An aspartate in a loop of the target, a PIN domain-containing protein, was the focal point of this site, drawing side chains from CDR1, CDR3 and the framework of the starting nanobody. All structures here were models, and each variant was judged by computation rather than by measured affinity.

Target sequence: MAAYTTDAVSLLVYLVDALPQEADQVFAEAEAGETVIKTPSTAIAEVLYSVSRDKDIRGISLTGTPEDARQALVGNGPISVAPVGNAELAEYAQLLDEFSIHDGLIVASHRAQETDAILTTDGVISNAGYKTIWE

Starting nanobody: EVQLVESGGGLVQTGGSLRLSCTASGSIFNFNRGGWYRQVPGTQYELVAGIVGEYLTVYEDSVKGRFTISRDNAKNTLYLQMNSLKPEDTGMYYCAGINLETARYSWGQGTQVTVSS

Computed backbone of the complex, before any changes:
Amino acid sequence: MAAYTTDAVSLLVYLVDALPQEADQVFAEAEAGETVIKTPSTAIAEVLYSVSRDKDIRGISLTGTPEDARQALVGNGPISVAPVGNAELAEYAQLLDEFSIHDGLIVASHRAQETDAILTTDGVISNAGYKTIWE
Amino acid sequence: EVQLVESGGGLVQTGGSLRLSCTASGSIFNFNRGGWYRQVPGTQYELVAGIVGEYLTVYEDSVKGRFTISRDNAKNTLYLQMNSLKPEDTGMYYCAGINLETARYSWGQGTQVTVSS
Repeated sequence: MAAYTTDAVSLLVYLVDALPQEADQVFAEAEAGETVIKTPSTAIAEVLYSVSRDKDIRGISLTGTPEDARQALVGNGPISVAPVGNAELAEYAQLLDEFSIHDGLIVASHRAQETDAILTTDGVISNAGYKTIWE
Repeated sequence: EVQLVESGGGLVQTGGSLRLSCTASGSIFNFNRGGWYRQVPGTQYELVAGIVGEYLTVYEDSVKGRFTISRDNAKNTLYLQMNSLKPEDTGMYYCAGINLETARYSWGQGTQVTVSS
């Protein structure tokens, strides 16, 4: 079963139904139980914070609470929360010359969780040689 | 195979109301999301309203405050209540959800909404 790492931006775009075709297909497969999407807990926290602050994403108004978003993503949704534990921090410590905090934690999660690709629009991650999906 | 059947479209005057219904055969609305889309002139489909999870709803900015999406899980039915209709709301309205067998969107055949001046 294929496994993917995703970042906060991808989750926000998912919540407002604005994913591009290839990324949307991966989320649809995860909703159907055919794939696994793992997201580090720090990225989930960023999403919940963003929902609390900004309810208009890409011209689409989002109605509901951060708890509604948590339930839609994790509680009853397609996302498995990945830990930011000792193994992830060990990977993260090796990435700081190359990535910002946010990107570094995503790549660290990808490495420690041994996922197949990263769902992200971030050119910094793809230019660093990681397999990414966004189209 | 999951089938989606829309109903409730029609001709209505500016300021009027319509209620669209979309009934699924099978469990498509047991999934995390469902939505209503409309076809704009020139063949582009645009999100009108969606439900993600149990309570999270999303609306295109032009319909916010006028349209309300809801669902009845016991009837496997998605609704769109359309109030204060404008001529700009005229179009073919489709519902969509995830097909469990294919992991792809299944779309209904559409229901026409026409708002006259």

Residues are numbered sequentially along each chain, not by an antibody scheme. The aspartate, Asp17, formed an acidic patch with the target's Asp24 and Glu31. Nearby, the binder's CDR2 lay over Leu15 and alongside the target strand from Ile60 to Leu62. Each variant was made from, and compared with, the best design so far, called the template.

## Leucine 100 to valine

Leu100, in the binder's CDR3, only grazed the target's Ala32. Changing it to valine was expected to reduce affinity. Valine brushed Glu31 and Ala32, and such marginal contacts did not explain the loss.

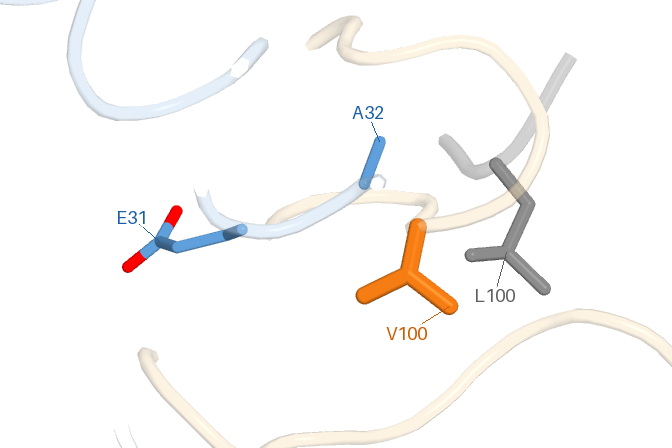
Leucine 100 to valine near Glu31 and Ala32, with the old side chain in gray, the new one in orange and target residues in blue. Dashes in these pictures mark polar contacts in a single prediction; the text counts only contacts that most of the models share.

## Leucine 56 to phenylalanine, leucine 100 to lysine

Two binder residues changed together: Leu100, and Leu56 of CDR2, which sat in a pocket formed by the target's Leu15, Leu62, Gly64, Asp68 and Ala69. The variant was a better predicted binder and became the template. Phe56 kept those partners and reached Val51, while neighboring Thr57 gained a backbone hydrogen bond to the target's Thr63. Lys100 merely skimmed Glu31 and Ala32. The ring plausibly filled the largely nonpolar pocket better, although this variant could not separate the two mutations.

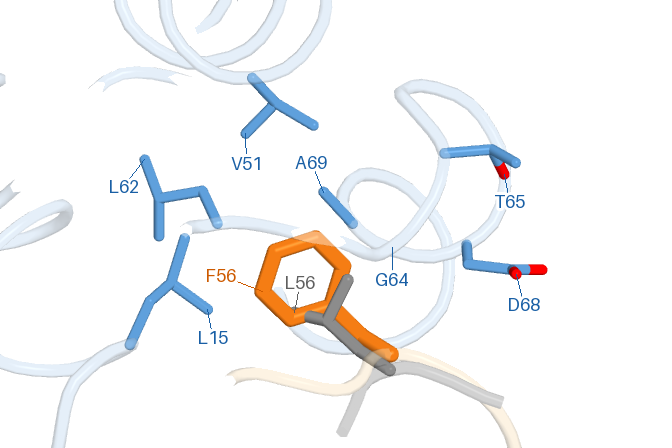
Leucine 56 to phenylalanine among the target's Leu15, Val51, Leu62, Asp68 and Ala69.

## Glycine 53 to serine

Gly53 of CDR2 made only faint contact with the target's Ala72. With serine there, the nanobody was expected to be a much weaker binder. Yet Ser53 rested on Ala72 and hydrogen-bonded to the backbone of Asn76, and the binder's Tyr55 gained contact with Gln71 and Asn76. These additions did not account for the result; the loop may have needed a backbone shape that glycine adopts most easily.

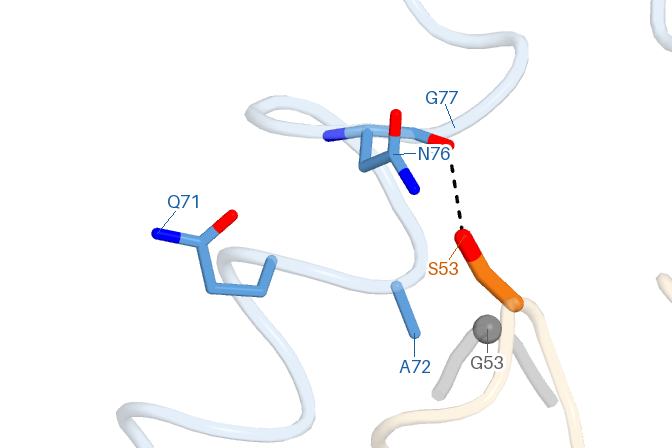
Glycine 53 to serine beside the target's Ala72 and Asn76.

## Phenylalanine 56 to aspartate

The template's Phe56 filled the pocket lined by the target's Leu15, Val51, Leu62 and Ala69. Aspartate was expected to reduce affinity sharply, and the complex could no longer be modelled with confidence. A short, charged side chain would probably leave the pocket underfilled while bringing a negative charge close to the target's Asp68.

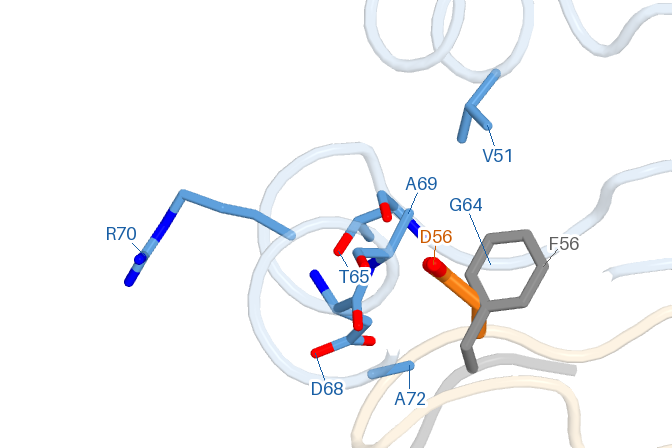
Phenylalanine 56 to aspartate, laid onto the template's pose, near the target's Val51, Asp68 and Ala69.

## Valine 58 to tyrosine

Val58 of CDR2 lay against Ile60 and Leu62 on the target strand. The tyrosine variant was a far poorer predicted binder. Its ring kept Ile60 and extended to Leu15, Val16 and Asp17, but lost Leu62, suggesting that it was too large to settle where valine had.

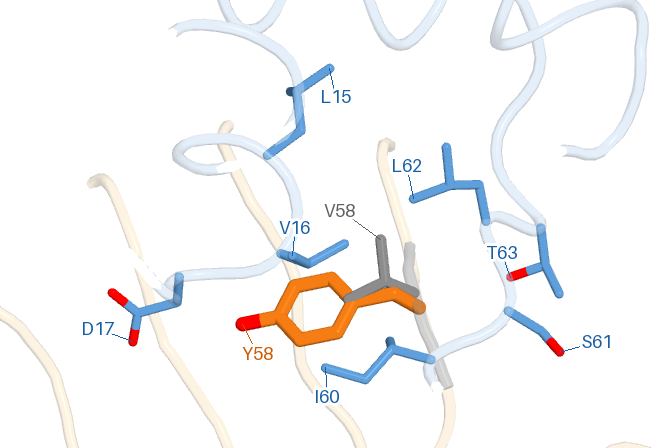
Valine 58 to tyrosine among the target's Leu15, Val16, Asp17, Ile60 and Leu62.

## Valine 58 to phenylalanine

The same valine, nestled against Ile60 and Leu62, was next replaced by phenylalanine. This too was expected to reduce affinity greatly. The ring met the same target residues as tyrosine and likewise lost Leu62, which pointed to bulk, rather than the hydroxyl, as the shared problem.

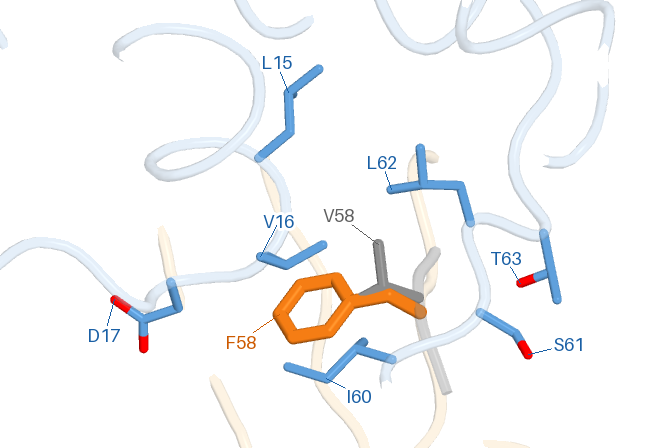
Valine 58 to phenylalanine among the target's Leu15, Val16, Asp17, Ile60 and Leu62.

## Valine 58 to threonine

Threonine matched the shape of Val58 but offered the target's Ile60 and Leu62 a hydroxyl in place of a methyl group. The variant was expected to be a weaker binder, though by less than the aromatic ones. Both contacts survived, so the likely cost was a polar group against a hydrophobic surface. The position appeared to select for both small size and nonpolar character.

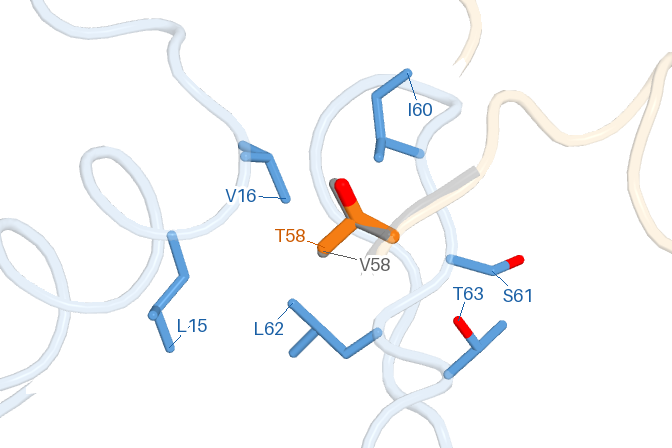
Valine 58 to threonine against the target's Ile60 and Leu62.

## Phenylalanine 56 to serine

Serine replaced the binder's ring in the pocket between Leu15, Val51 and Leu62 with a small, uncharged side chain. The result was a much poorer predicted binder, for which no reliable binding geometry emerged. Charge alone was therefore unlikely to explain the aspartate result, since both mutations removed a large hydrophobic surface.

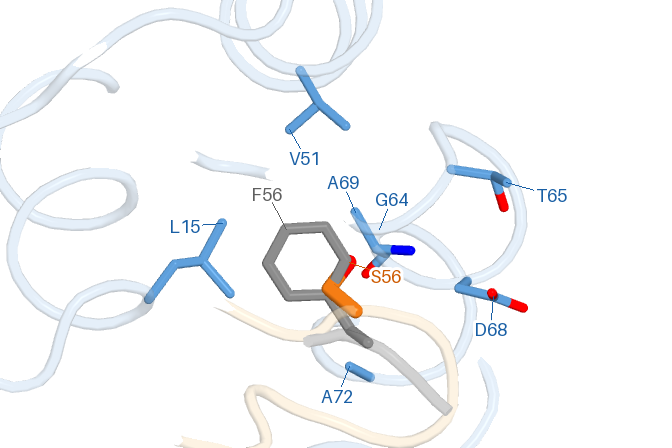
Phenylalanine 56 to serine, laid onto the template's pose, near the target's Leu15, Val51 and Ala69.

## Asparagine 32 to histidine

Asn32 of CDR1 hydrogen-bonded to the target's Tyr14 and Glu31 and also leaned on Glu31. Histidine was expected to enhance affinity, and this variant became the template. His32 gave up both hydrogen bonds but stayed against Glu31, reached Ala72 and bonded to its backbone. The flat, polar ring probably suited the gap between these two target helices.

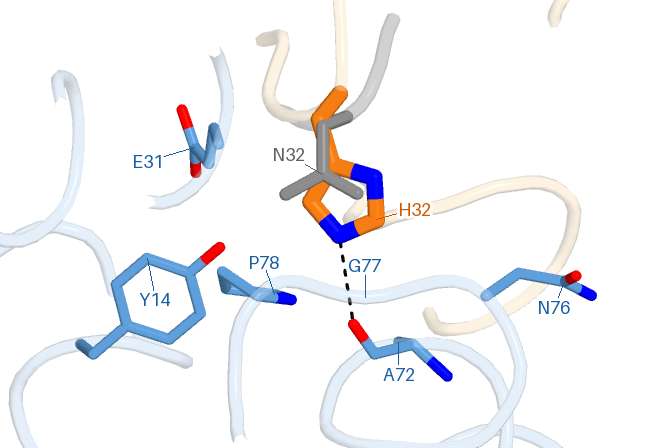
Asparagine 32 to histidine near the target's Tyr14, Glu31 and Ala72.

## Histidine 32 to threonine, valine 52 to serine

The binder's His32 spanned the target's Glu31 and Ala72, while Val52 of CDR2 rested on Tyr14, Leu15 and Ala72. Replacing them with threonine and serine gave what was expected to be a far weaker binder. Thr32 retained only Glu31, and Ser52 scarcely reached Leu15 and Ala72. Both had withdrawn from the surface around Ala72, a likely cause, but their separate shares were unknown.

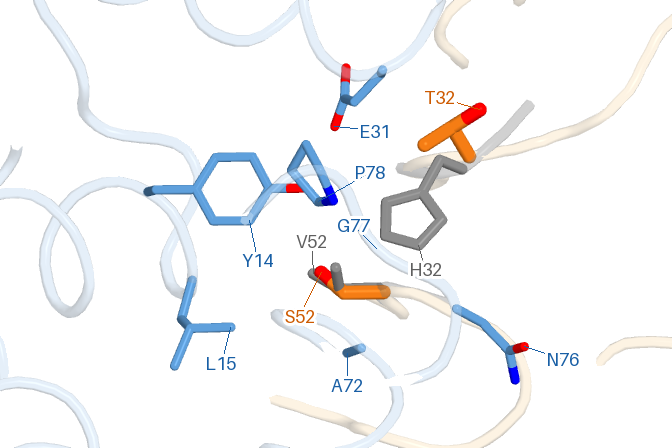
Histidine 32 to threonine and valine 52 to serine, with the target's Tyr14, Leu15, Glu31 and Ala72.

## Tyrosine 105 to arginine

Tyr105 of CDR3 hydrogen-bonded to the target's Asp17 and Asp24 and lay against the latter. Arginine made a better predicted binder and was carried forward in the template. It formed salt bridges with both aspartates, presumably benefiting from a positive charge that complemented the acidic patch as a neutral hydroxyl could not.

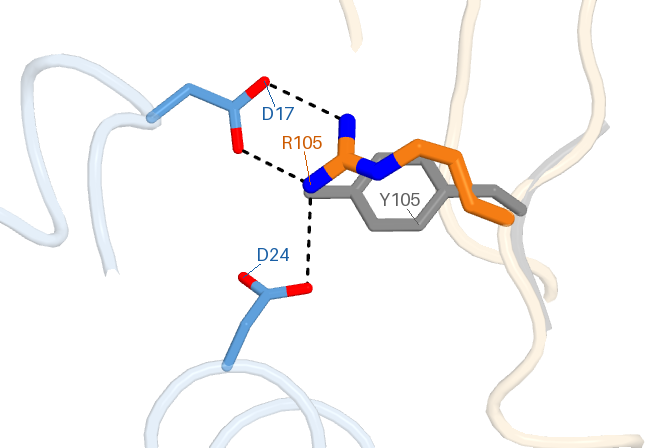
Tyrosine 105 to arginine beside the target's Asp17 and Asp24.

## Phenylalanine 56 to leucine

Phe56, which reached the target's Val51 and Leu62 as well as the rest of its pocket, was returned to leucine. The reversion was expected to reduce affinity. Leucine touched only Leu15, Asp68 and Ala69. Elsewhere, the binder's Leu47 lost Val16, Val52 lost Tyr14, and Thr57 lost a backbone hydrogen bond to Thr63. Because Lys100 remained, this variant isolated the benefit of the ring, which seemed to help seat the surrounding residues too.

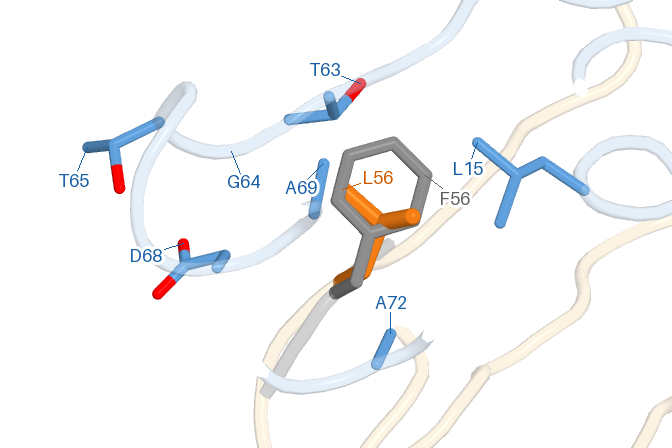
Phenylalanine 56 to leucine near the target's Leu15, Asp68 and Ala69.

## Arginine 33 to glutamine

Arg33 of CDR1 formed salt bridges with the target's Asp17, Asp24 and Glu31 and lay against Tyr14. The glutamine variant was expected to be a weaker binder. Gln33 touched Tyr14 and Asp17 and hydrogen-bonded to the Tyr14 backbone, but a neutral amide apparently could not make up for the lost charge pairing.

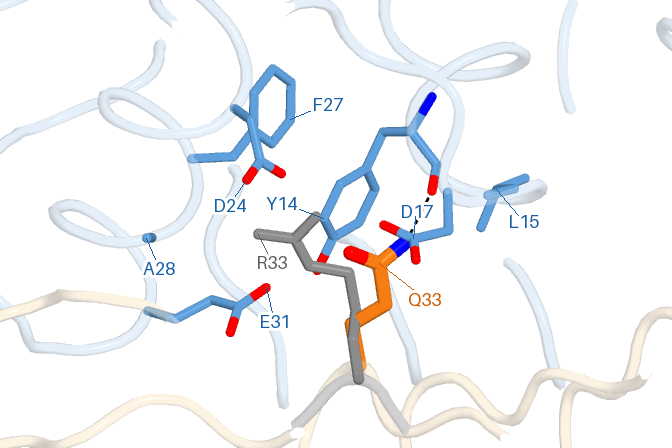
Arginine 33 to glutamine among the target's Tyr14, Asp17, Asp24 and Glu31.

## Isoleucine 98 to valine

Ile98 of CDR3 sat on Ala28 in a target helix. Shortening it to valine left predicted affinity essentially unchanged, and the template was kept. Valine still reached Ala28, so the extra carbon of isoleucine seemed to contribute little.

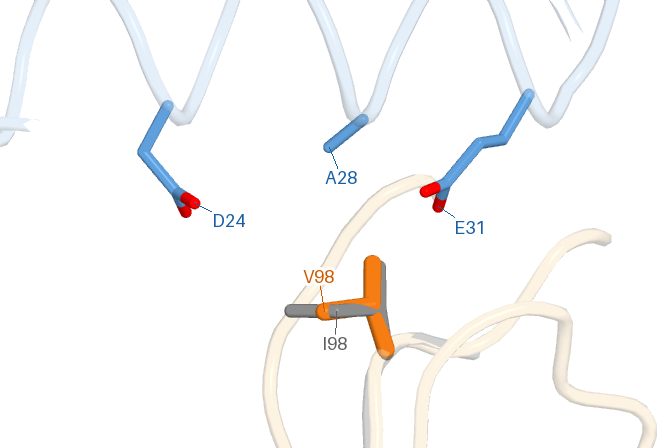
Isoleucine 98 to valine over the target's Ala28.

## Phenylalanine 56 to tyrosine

Tyrosine added a hydroxyl to the binder's ring in the pocket of Leu15, Val51 and Leu62. The variant was expected to bind about as well as the template and did not replace it. Tyr56 kept every pocket partner except Leu62. The binder's Thr57 lost its main-chain pairing with Thr63, while His32 gained contact with Pro78 and Lys64 a hydrogen bond to Ser61. The pocket appeared to accept either aromatic ring.

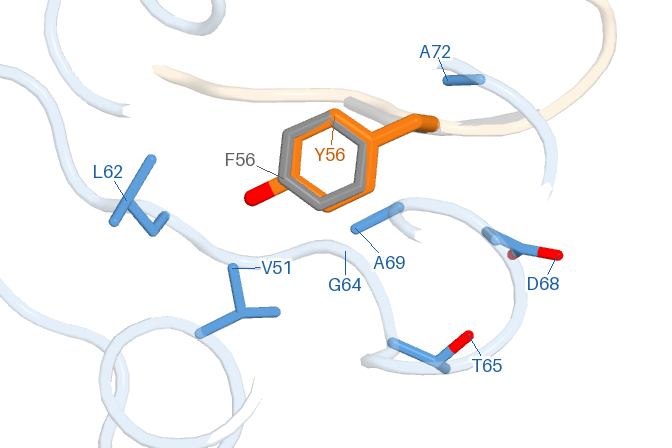
Phenylalanine 56 to tyrosine near the target's Val51, Leu62, Asp68 and Ala69.

## Tyrosine 59 to valine

Tyr59 of CDR2 paired through its backbone with the target's Ser61 and also touched Thr63. Valine made no appreciable difference to predicted affinity, so the template stood. The Thr63 contact vanished, but the pairing persisted, and the binder's Asp61 gained a hydrogen bond to the backbone of Ser61. This position probably contributed mainly through its main chain.

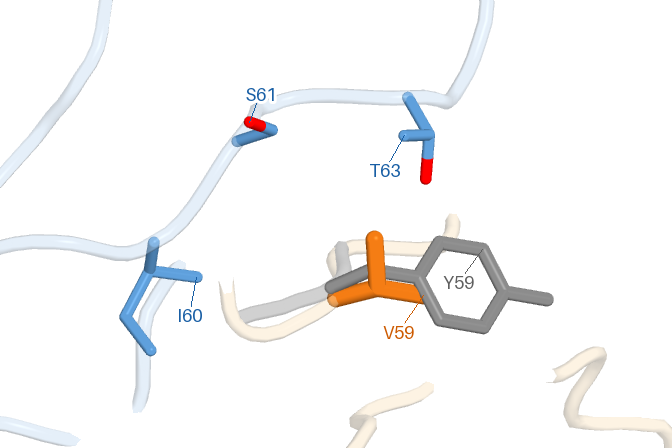
Tyrosine 59 to valine beside the target's Ile60, Ser61 and Thr63.

## Phenylalanine 56 to methionine, alanine 103 to serine

The pocket residue Phe56 was mutated together with Ala103 of CDR3, which touched the target's Ala28 and Glu29 and made a backbone hydrogen bond to Gln25. The combination was a poorer predicted binder and was not retained. Met56 lost Leu15, and Ser103 exchanged Ala28 for Glu34. The binder's Ile98 and Lys100 gained contact with Glu31 and Ala32, respectively, but Leu47 lost Val16 and Ile60, and Thr57 lost a backbone hydrogen bond to Thr63. The resemblance to the leucine reversion suggested a cost from removing the ring, although neither mutation was tested alone.

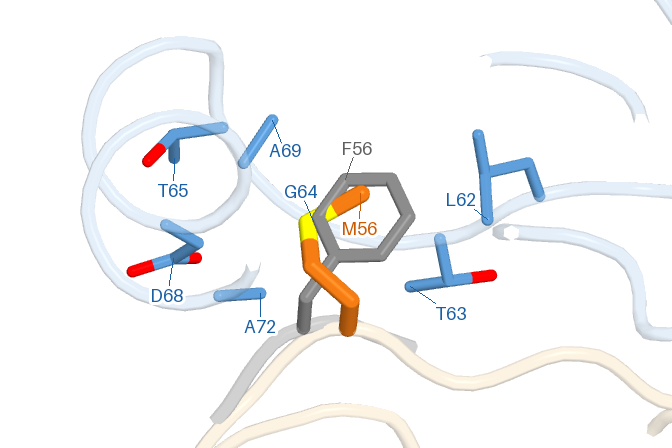
Phenylalanine 56 to methionine near the target's Leu62, Asp68 and Ala69.

## The resulting design

The best design overall combined asparagine 32 to histidine, leucine 56 to phenylalanine, leucine 100 to lysine and tyrosine 105 to arginine. It was expected to be a far stronger binder than the starting nanobody, and its interface was modelled with confidence.

Final nanobody: EVQLVESGGGLVQTGGSLRLSCTASGSIFNFHRGGWYRQVPGTQYELVAGIVGEYFTVYEDSVKGRFTISRDNAKNTLYLQMNSLKPEDTGMYYCAGINKETARRSWGQGTQVTVSS

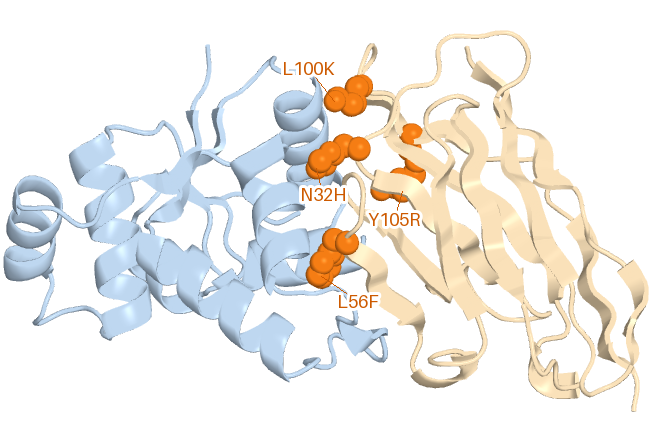
The whole final complex, with the target in pale blue, the binder in pale orange and the side chains that differ from the start as orange spheres.

The predictions favored an aromatic ring at binder position 56, phenylalanine or tyrosine, in the pocket of the target's Leu15, Val51, Leu62 and Ala69. They also favored arginines at 33 and 105, facing the acidic patch of Asp17, Asp24 and Glu31. Around these anchors they preferred a compact, nonpolar valine at 58 against Ile60 and Leu62, glycine at 53, and histidine at 32 bridging Glu31 and Ala72. Positions 59 and 98 each tolerated valine, with backbone pairing to the target strand preserved at 59. The value of Lys100 was never isolated.

The changes to avoid, on these predictions, were small polar residues at 56, bulk or polarity at 58, serine at 53, loss of charge at 33, valine at 100, and small polar replacements at 32 and 52 together. Additional contacts alone did not ensure a better predicted binder; the target appeared to reward side chains whose size and charge matched the surface beneath them.